A methionine closes the sequence of this target, the DUF7668 domain-containing protein from Hymenobacter, and sits in a site where acidic side chains mingle with hydrophobic ones.

The target sequence, which may be one domain of the protein: MAAGLFLGYLAIMNQHLSALMTQVVIDLVNGNYQKLVDESQEERQKPEWLEEAVRQYPGKLTQPPAEAFDGMDVYEIDGTHQVLAEFDLWVNNEPSDLTVKVLVYQPYENMRYTVWDLLVM

The starting design, a 92-residue minibinder: MLEVVWEEVVGEDGRLELREDGLRVKAFVYEVPGDLYRLRARLWVNGKLKKALKDLENEDDDAEFEVEADPYVADVRRRNGKVYVRVRRVEQ

Folding the sequences together gives this model.
């Protein structure tokens, strides 16, 4: 019981995190920076900072294939109800070192997040 | 048989640019929340990315791991505050 329940919970969590990151990346590709800031739960980023980070990176930001999100890095923050998800954005249809970091809050099904950082790592 | 393709001593934010057969390597240490650190490495082979990481308790902790992206293997090491990368290719 416990092992099977735990594995089902992790799969549901991963589905939510992947869906959330997919939507964040869609908004970055489409230049919807104000939307990303408005939806962020904390005052961490500004639309002009996100736009500048994208503009300064050589090439064109492009939508990754769906399977790319399986490679998303997730870090659980000890002592909190939060995870930090890191995703390497795709530029010119290839994975890059331009990384978006998104802080995600429990409960994960509510899709509450903050765009934490967007930087070359 | 493995043959050394690239060996580089890199600083705190390691960067290796090798322009052979579509190979690029980058390795570095960065801080994550909670005063913890990560050693991360990225290996691009023909536009495809393989990566690995290892959590560190202290900024100057030693660590090592490999990143495999056929036909290459990158050995990544943190030692004495520096990041080292060695790339080898499996040869016949």
């Amino acid at each position: 019981m416990a092992a099977g329940l735990f594995l089902g919970y992790l799969a549901i969590m991963n589905q939510h995190l992947s869906a959330l990151m997919t939507q964040v990346v869609i908004d970055l590709v489409n230049g919807n920076y104000q939307k990303l800031v408005d939806e962020s739960q904390e005052e961490r980023q500004k639309p002009e900072w996100l736009e500048e980070a994208v503009r300064q990176y050589p090439g064109k930001l492009t939508q990754p294939p769906a399977e790319a999100f399986d490679g998303m890095d997730v870090y659980e923050i000890d002592g909190t109800h939060q995870v930090l998800a890191e995703f390497d954005l795709w530029v010119n249809n290839e994975p890059s070192d331009l990384t978006v970091k998104v802080l995600v809050y429990q409960p994960y099904e509510n899709m509450r997040y903050t765009v934490w950082d967007l930087l070359v790592m | 048989m493995l043959e050394v393709v690239w060996e580089e001593v890199v600083g705190e934010d390691g960067r290796l640019e090798l322009r052979e057969d579509g190979l690029r390597v980058k390795a570095f240490v960065y801080e994550v929340p909670g005063d913890l650190y990560r050693l991360r490495a990225r290996l691009w082979v023909n536009g495809k990315l393989k990566k690995a990481l290892k959590d560190l308790e202290n900024e100057d902790d030693d660590a090592e791991f490999e990143v495999e992206a056929d036909p290459y293997v990158a050995d990544v090491r943190r030692r004495n505050g520096k990041v080292y990368v060695r790339v080898r290719r499996v040869e016949q």

All structures and outcomes here are computed, with each change judged at a predicted interface and nothing measured.

The binder initially meets that methionine, M121, with K26, F28, Y30 and R42, while its arginines and lysines pair with the target's D73, E86, D88 and D97. Each step mutates the working design, the best so far, and is compared with it. Mutations carry forward only where stated.

Problem: What does P33F do in the binder's fourth strand?

Solution: It is predicted to improve binding greatly. Proline touches only the target's I77, whereas phenylalanine also reaches L84, L103 and W116. Covering this hydrophobic patch probably drives the gain, and removing proline may also suit the strand. P33F joins the working design.

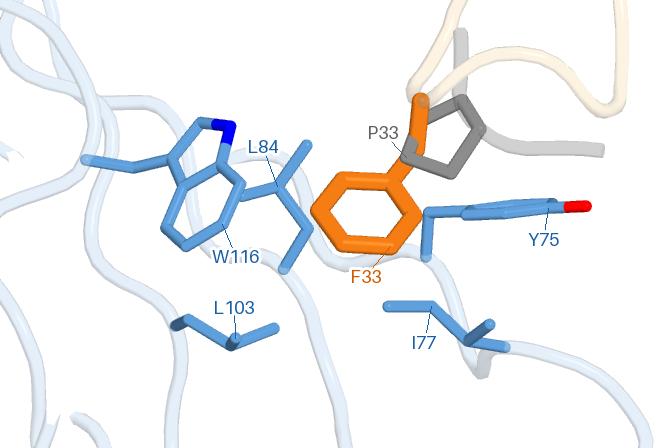
P33F, with the old side chain in gray, the new in orange, and the target's Y75, I77, L84, L103 and W116 in blue. Dashes in these pictures mark polar contacts in a single prediction; the text goes by what most predictions agree on, which may be fewer bonds.

Problem: How does F33L fare at the same position?

Solution: It is predicted to be tolerated, with little change. Leucine loses the target's L103 but keeps I77, L84 and W116, suggesting that the patch does not require an aromatic ring. The working design retains F33.

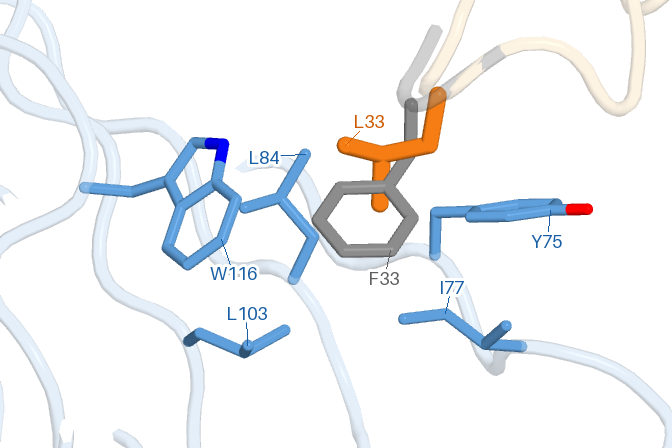
F33L beside the target's I77, L84, L103 and W116.

Problem: What follows from Y30I, also in the fourth strand?

Solution: It is predicted to weaken binding sharply. Tyrosine lies against the target's E86 and M121 and hydrogen-bonds to E86. Isoleucine, shorter and without a hydroxyl, keeps only M121, so losing E86 is a likely cause.

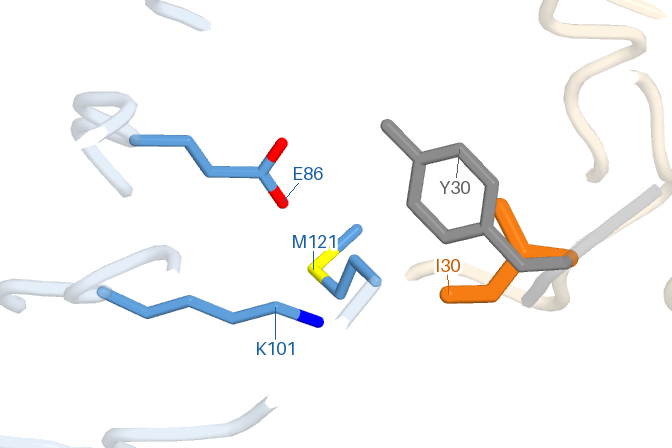
Y30I with the target's E86, K101 and M121.

Problem: What is the effect of R24E on that strand?

Solution: It is strongly disfavored by the calculation. Arginine forms a salt bridge with the target's D97, while glutamate finds no lasting partner. The reversal probably replaces attraction to this acidic loop with repulsion.

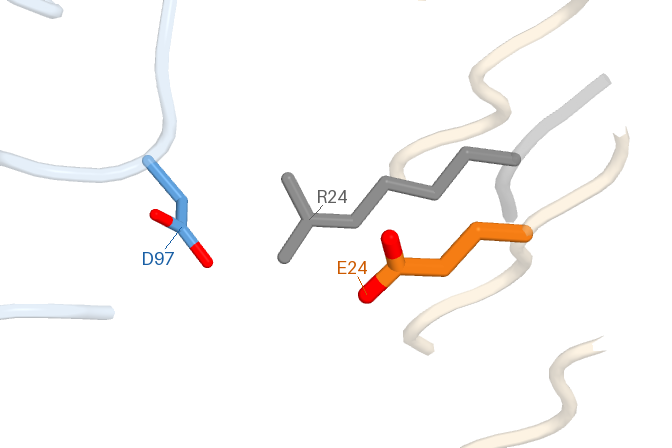
R24E and the target's D97.

Problem: What happens with V32W, next to the binder's F33?

Solution: The variant is expected to be a much weaker binder. Tryptophan keeps valine's contact with the target's Y75 and adds L84, while the binder's F33 loses the target's L103. These contacts do not readily explain the drop, though the large ring may crowd its neighbors.

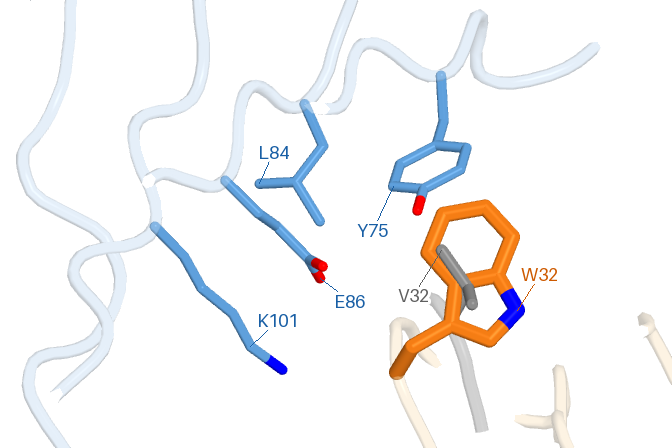
V32W among the target's Y75, L84, E86 and K101.

Problem: How does R38N+W44H+L49F affect the fifth and sixth strands' hold on the target?

Solution: It is predicted to be highly damaging, and no reliable bound arrangement emerges. Beforehand, the binder's R38 only grazes the target, W44 lies along the target's P95, S96 and D97, and L49 touches P95. Disturbing contact with that loop may matter, but no mutation can be singled out.

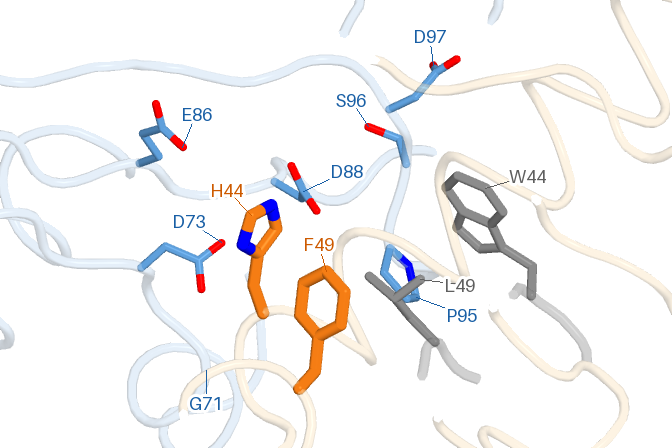
W44H and L49F, with the variant laid onto the earlier design's pose, near the target's D88, P95, S96 and D97.

Problem: What comes of D35L+L49F+K51Q?

Solution: The set is predicted to impair binding severely. In a binder loop, D35L trades a hydrogen bond to the target's Y75 for packing against I77. L49F preserves contact with the target's P95. K51Q gives up a salt bridge to the target's D73 and a hydrogen bond to the G71 backbone, bonding to D88 instead. The lost polar contacts are plausible causes, though their effects are not separated.

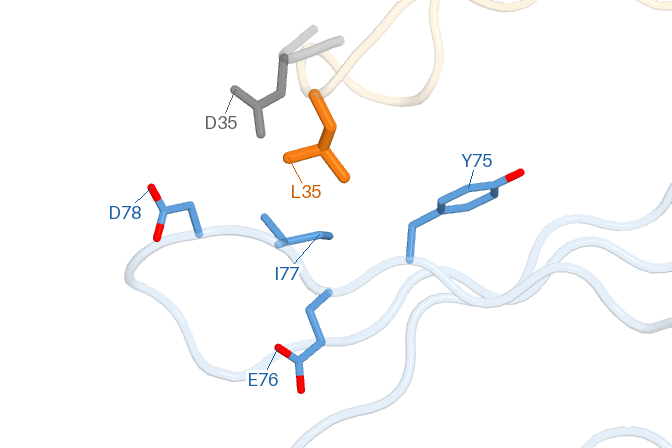
D35L beside the target's Y75, E76, I77 and D78.

Problem: How does the design respond to K26R+F33L+R40Q?

Solution: It is expected to be a far weaker binder, and cannot be placed on the target with confidence. Previously, K26 engages the target's D97 and M121, F33 covers the hydrophobic patch, and R40 pairs with the target's D73 and D88. Since F33L alone is tolerated, suspicion falls on the other mutations or the combination.

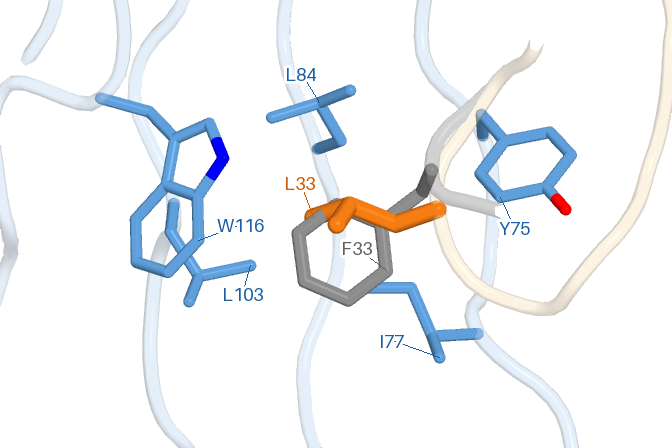
F33L with the target's Y75, I77, L84, L103 and W116.

Problem: What does W44Y do in the fifth strand?

Solution: It is predicted to weaken binding greatly. Tryptophan spreads across the target's P95, S96 and D97 and hydrogen-bonds to the P95 backbone. Tyrosine offers only a hydrogen bond to the S96 backbone, which suggests that the broad double ring matters here.

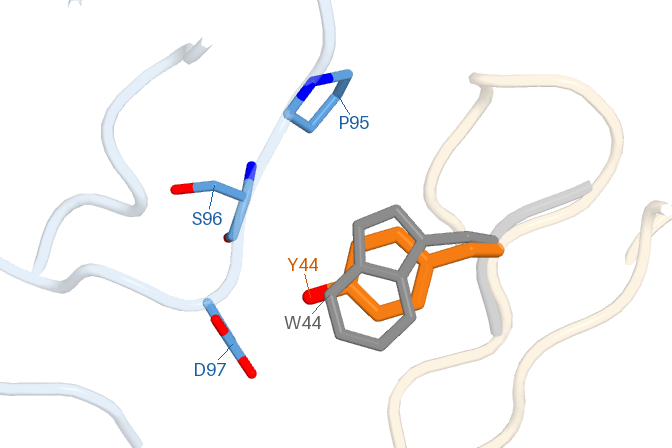
W44Y at the target's P95, S96 and D97.

Problem: Where does L2V+F33D+R38E lead?

Solution: It is heavily disfavored by the calculation, which finds no dependable complex. In the working design, L2 on the first strand has no lasting target contact, R38 has only glancing ones, and F33 covers the hydrophobic patch. Putting carboxylates by that patch and near the target's acids is probably costly, although their shares are unknown.

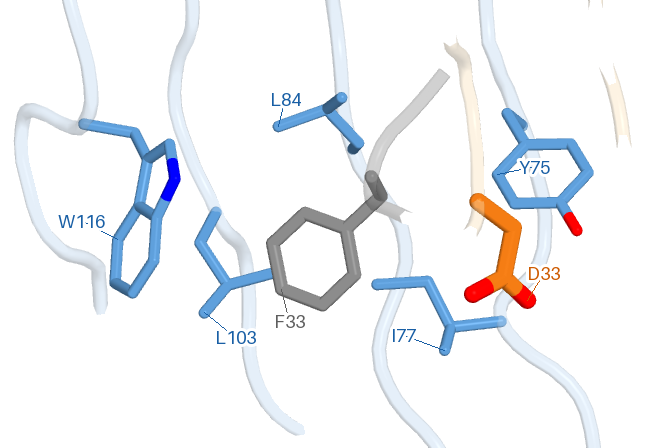
F33D, with the variant laid onto the earlier design's pose, by the target's I77, L84, L103 and W116.

Problem: What about W44S?

Solution: It is predicted to be very damaging. Serine holds none of tryptophan's contacts with the target's P95, S96 and D97. As with tyrosine, a hydroxyl seems a poor replacement for a wide packing surface.

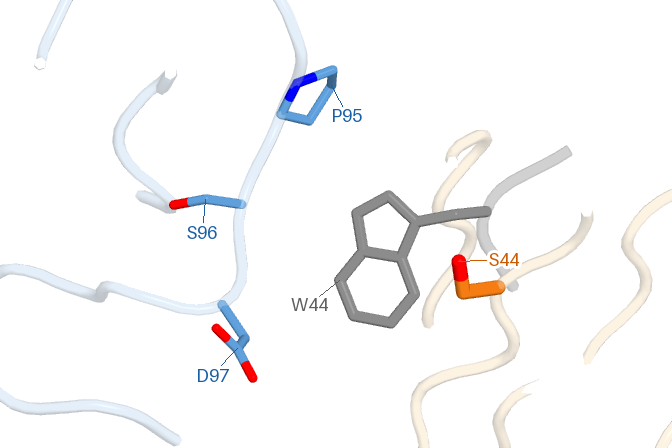
W44S alongside the target's P95, S96 and D97.

Problem: How does R40A fare in the fifth strand?

Solution: It is predicted to impair binding greatly. Arginine makes salt bridges to the target's D73 and D88, and with alanine the binder's placement becomes uncertain. Both charge and length disappear, so this step cannot tell which matters.

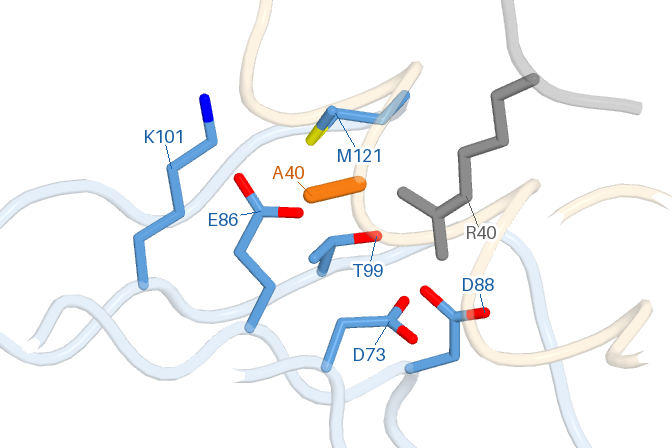
R40A, with the variant laid onto the earlier design's pose, near the target's D73, E86 and D88.

Problem: What is the result of F28V+Y30R+W44F?

Solution: The variant is expected to be a much weaker binder, with no trustworthy bound structure. The original rings cover the target's M121, E86 and the loop from P95 to D97. Earlier single mutations suggest that binder positions 30 and 44 are sensitive, but none of these substitutions is tested alone.

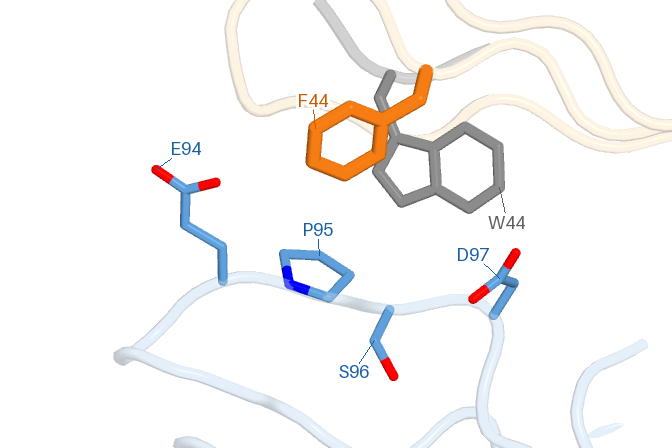
W44F with the target's E94, P95, S96 and D97.

Problem: What does K26W bring to the fourth strand?

Solution: It is strongly disfavored by the calculation. Lysine pairs with the target's D97, rests against M121 and hydrogen-bonds to its backbone. The tryptophan variant has no well-defined placement, perhaps because a bulky, neutral ring cannot stand in for a slender, charged chain.

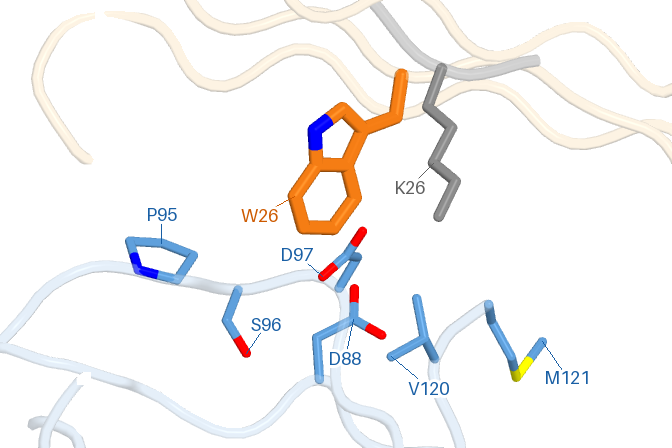
K26W near the target's D97, V120 and M121.

Problem: How does L36R play out in the fifth strand?

Solution: It is predicted to strengthen binding. Arginine keeps leucine's packing against the target's Y75 and adds a salt bridge to D78, while the binder's R38 gains one to the target's E86. A long stem with a charged tip seems to suit a ring with an acid nearby. L36R enters the working design.

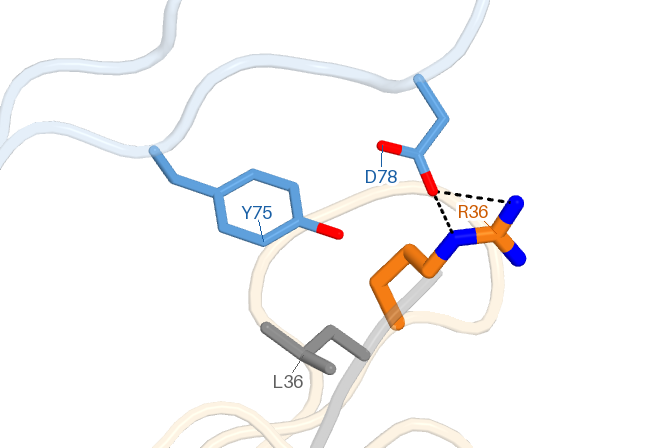
L36R with the target's Y75 and D78.

Problem: What happens with D55S in the sixth strand?

Solution: It is predicted to weaken binding substantially. Aspartate rests against the target's Y75, and serine loses that contact. This may contribute, but hardly explains so large an effect.

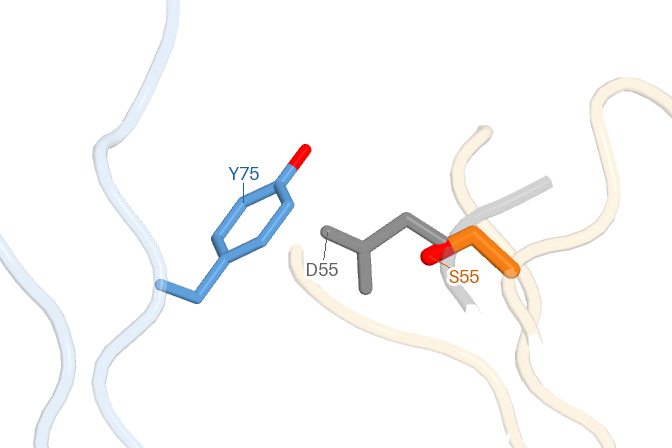
D55S beside the target's Y75.

Problem: What does R40M+N58P+R78W do?

Solution: It is predicted to be advantageous. R40M exchanges salt bridges to the target's D73, E86 and D88 for a light brush with D73. Binder positions 58, in a loop, and 78, in the eighth strand, have no lasting target contact before or after. The binder's R42 gains a hydrogen bond to the target's T99, but the contacts do not clearly explain the improvement. Methionine may supply bulk that alanine lacks, or the other mutations may compensate. All three pass into the working design.

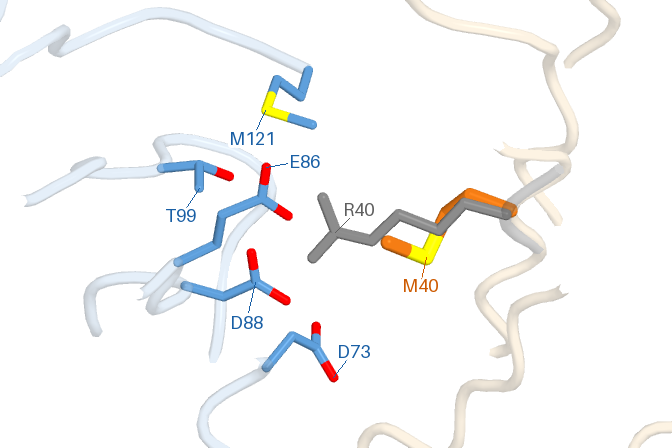
R40M among the target's D73, E86, D88, T99 and M121.

Problem: How does D55S behave in this new background?

Solution: It is predicted to impair binding, though less severely than before. Aspartate now only skims the target's Y75, and serine has no steady partner. The binder's W44 also loses its hydrogen bond to the target's P95 backbone, hinting at an indirect effect.

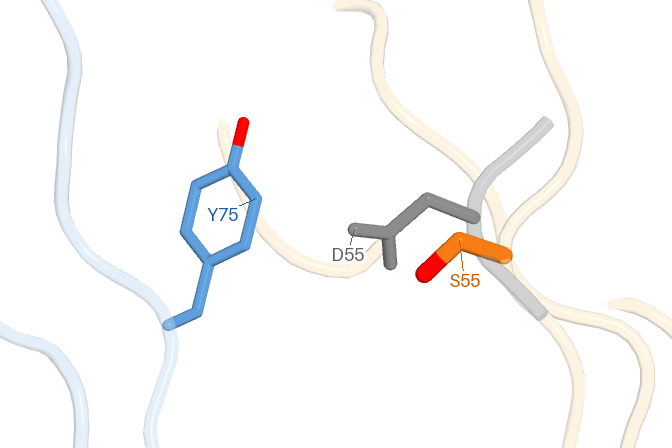
D55S and the target's Y75.

Problem: What follows from V10E+D21G+L49M?

Solution: The set is predicted to be tolerated, with no clear gain. Binder positions 10, in the second strand, and 21, in a loop, stay without steady target contacts, while L49M keeps the target's P95 and adds S96. The binder's K48 gains a salt bridge to the target's E94, but K26 and R38 lose packing against the target's M121 and Y75, respectively. These shifts may cancel, and the working design is unchanged.

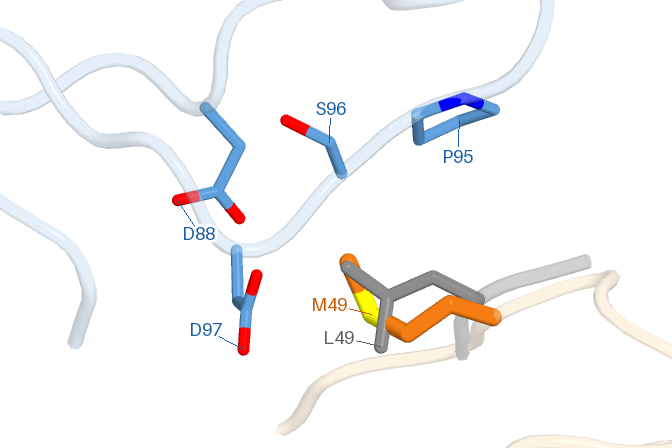
L49M, with the old binder laid onto the new pose, near the target's D88, P95, S96 and D97.

The best design overall carries P33F+L36R+R40M+N58P+R78W. It has a confidently modelled interface and is expected to be a far stronger binder than the start.

Its sequence: MLEVVWEEVVGEDGRLELREDGLRVKAFVYEVFGDRYRLMARLWVNGKLKKALKDLEPEDDDAEFEVEADPYVADVRWRNGKVYVRVRRVEQ

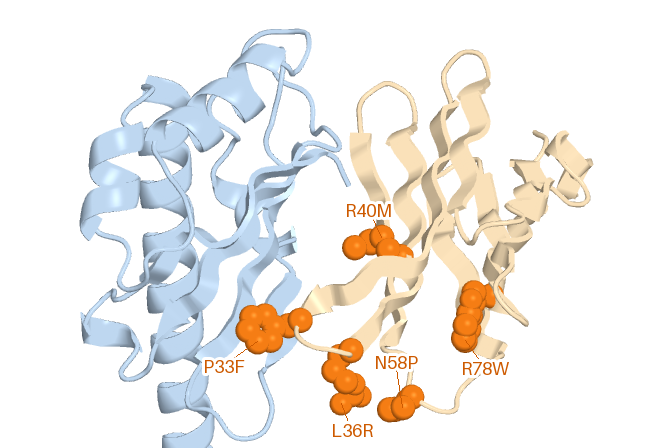
The final complex, with the target in pale blue, the binder in pale orange and the side chains that differ from the start as orange spheres.

The predictions favor a binder that covers this target's hydrophobic patches and meets its acids with well-placed positive charges. Binder position 33 wants a sizeable hydrophobic side chain, phenylalanine or leucine, against the target's I77, L84 and W116. Tyrosine at 30 suits the target's E86 and joins the binder's F28 against M121, while tryptophan at 44 suits the loop from P95 to D97. Among the charged residues, the binder's R24 and K26 serve the target's D97, R36 serves D78, R38 serves E86, R42 serves D88, and K51 serves D73 and D88.

The calculations disfavor an acid at binder position 24, tryptophan at 26 or 32, isoleucine at 30, smaller side chains at 44, and serine in place of aspartate at 55. They also disfavor alanine at 40, yet accept methionine there alongside N58P+R78W, so even this acidic surface does not appear to need every possible salt bridge.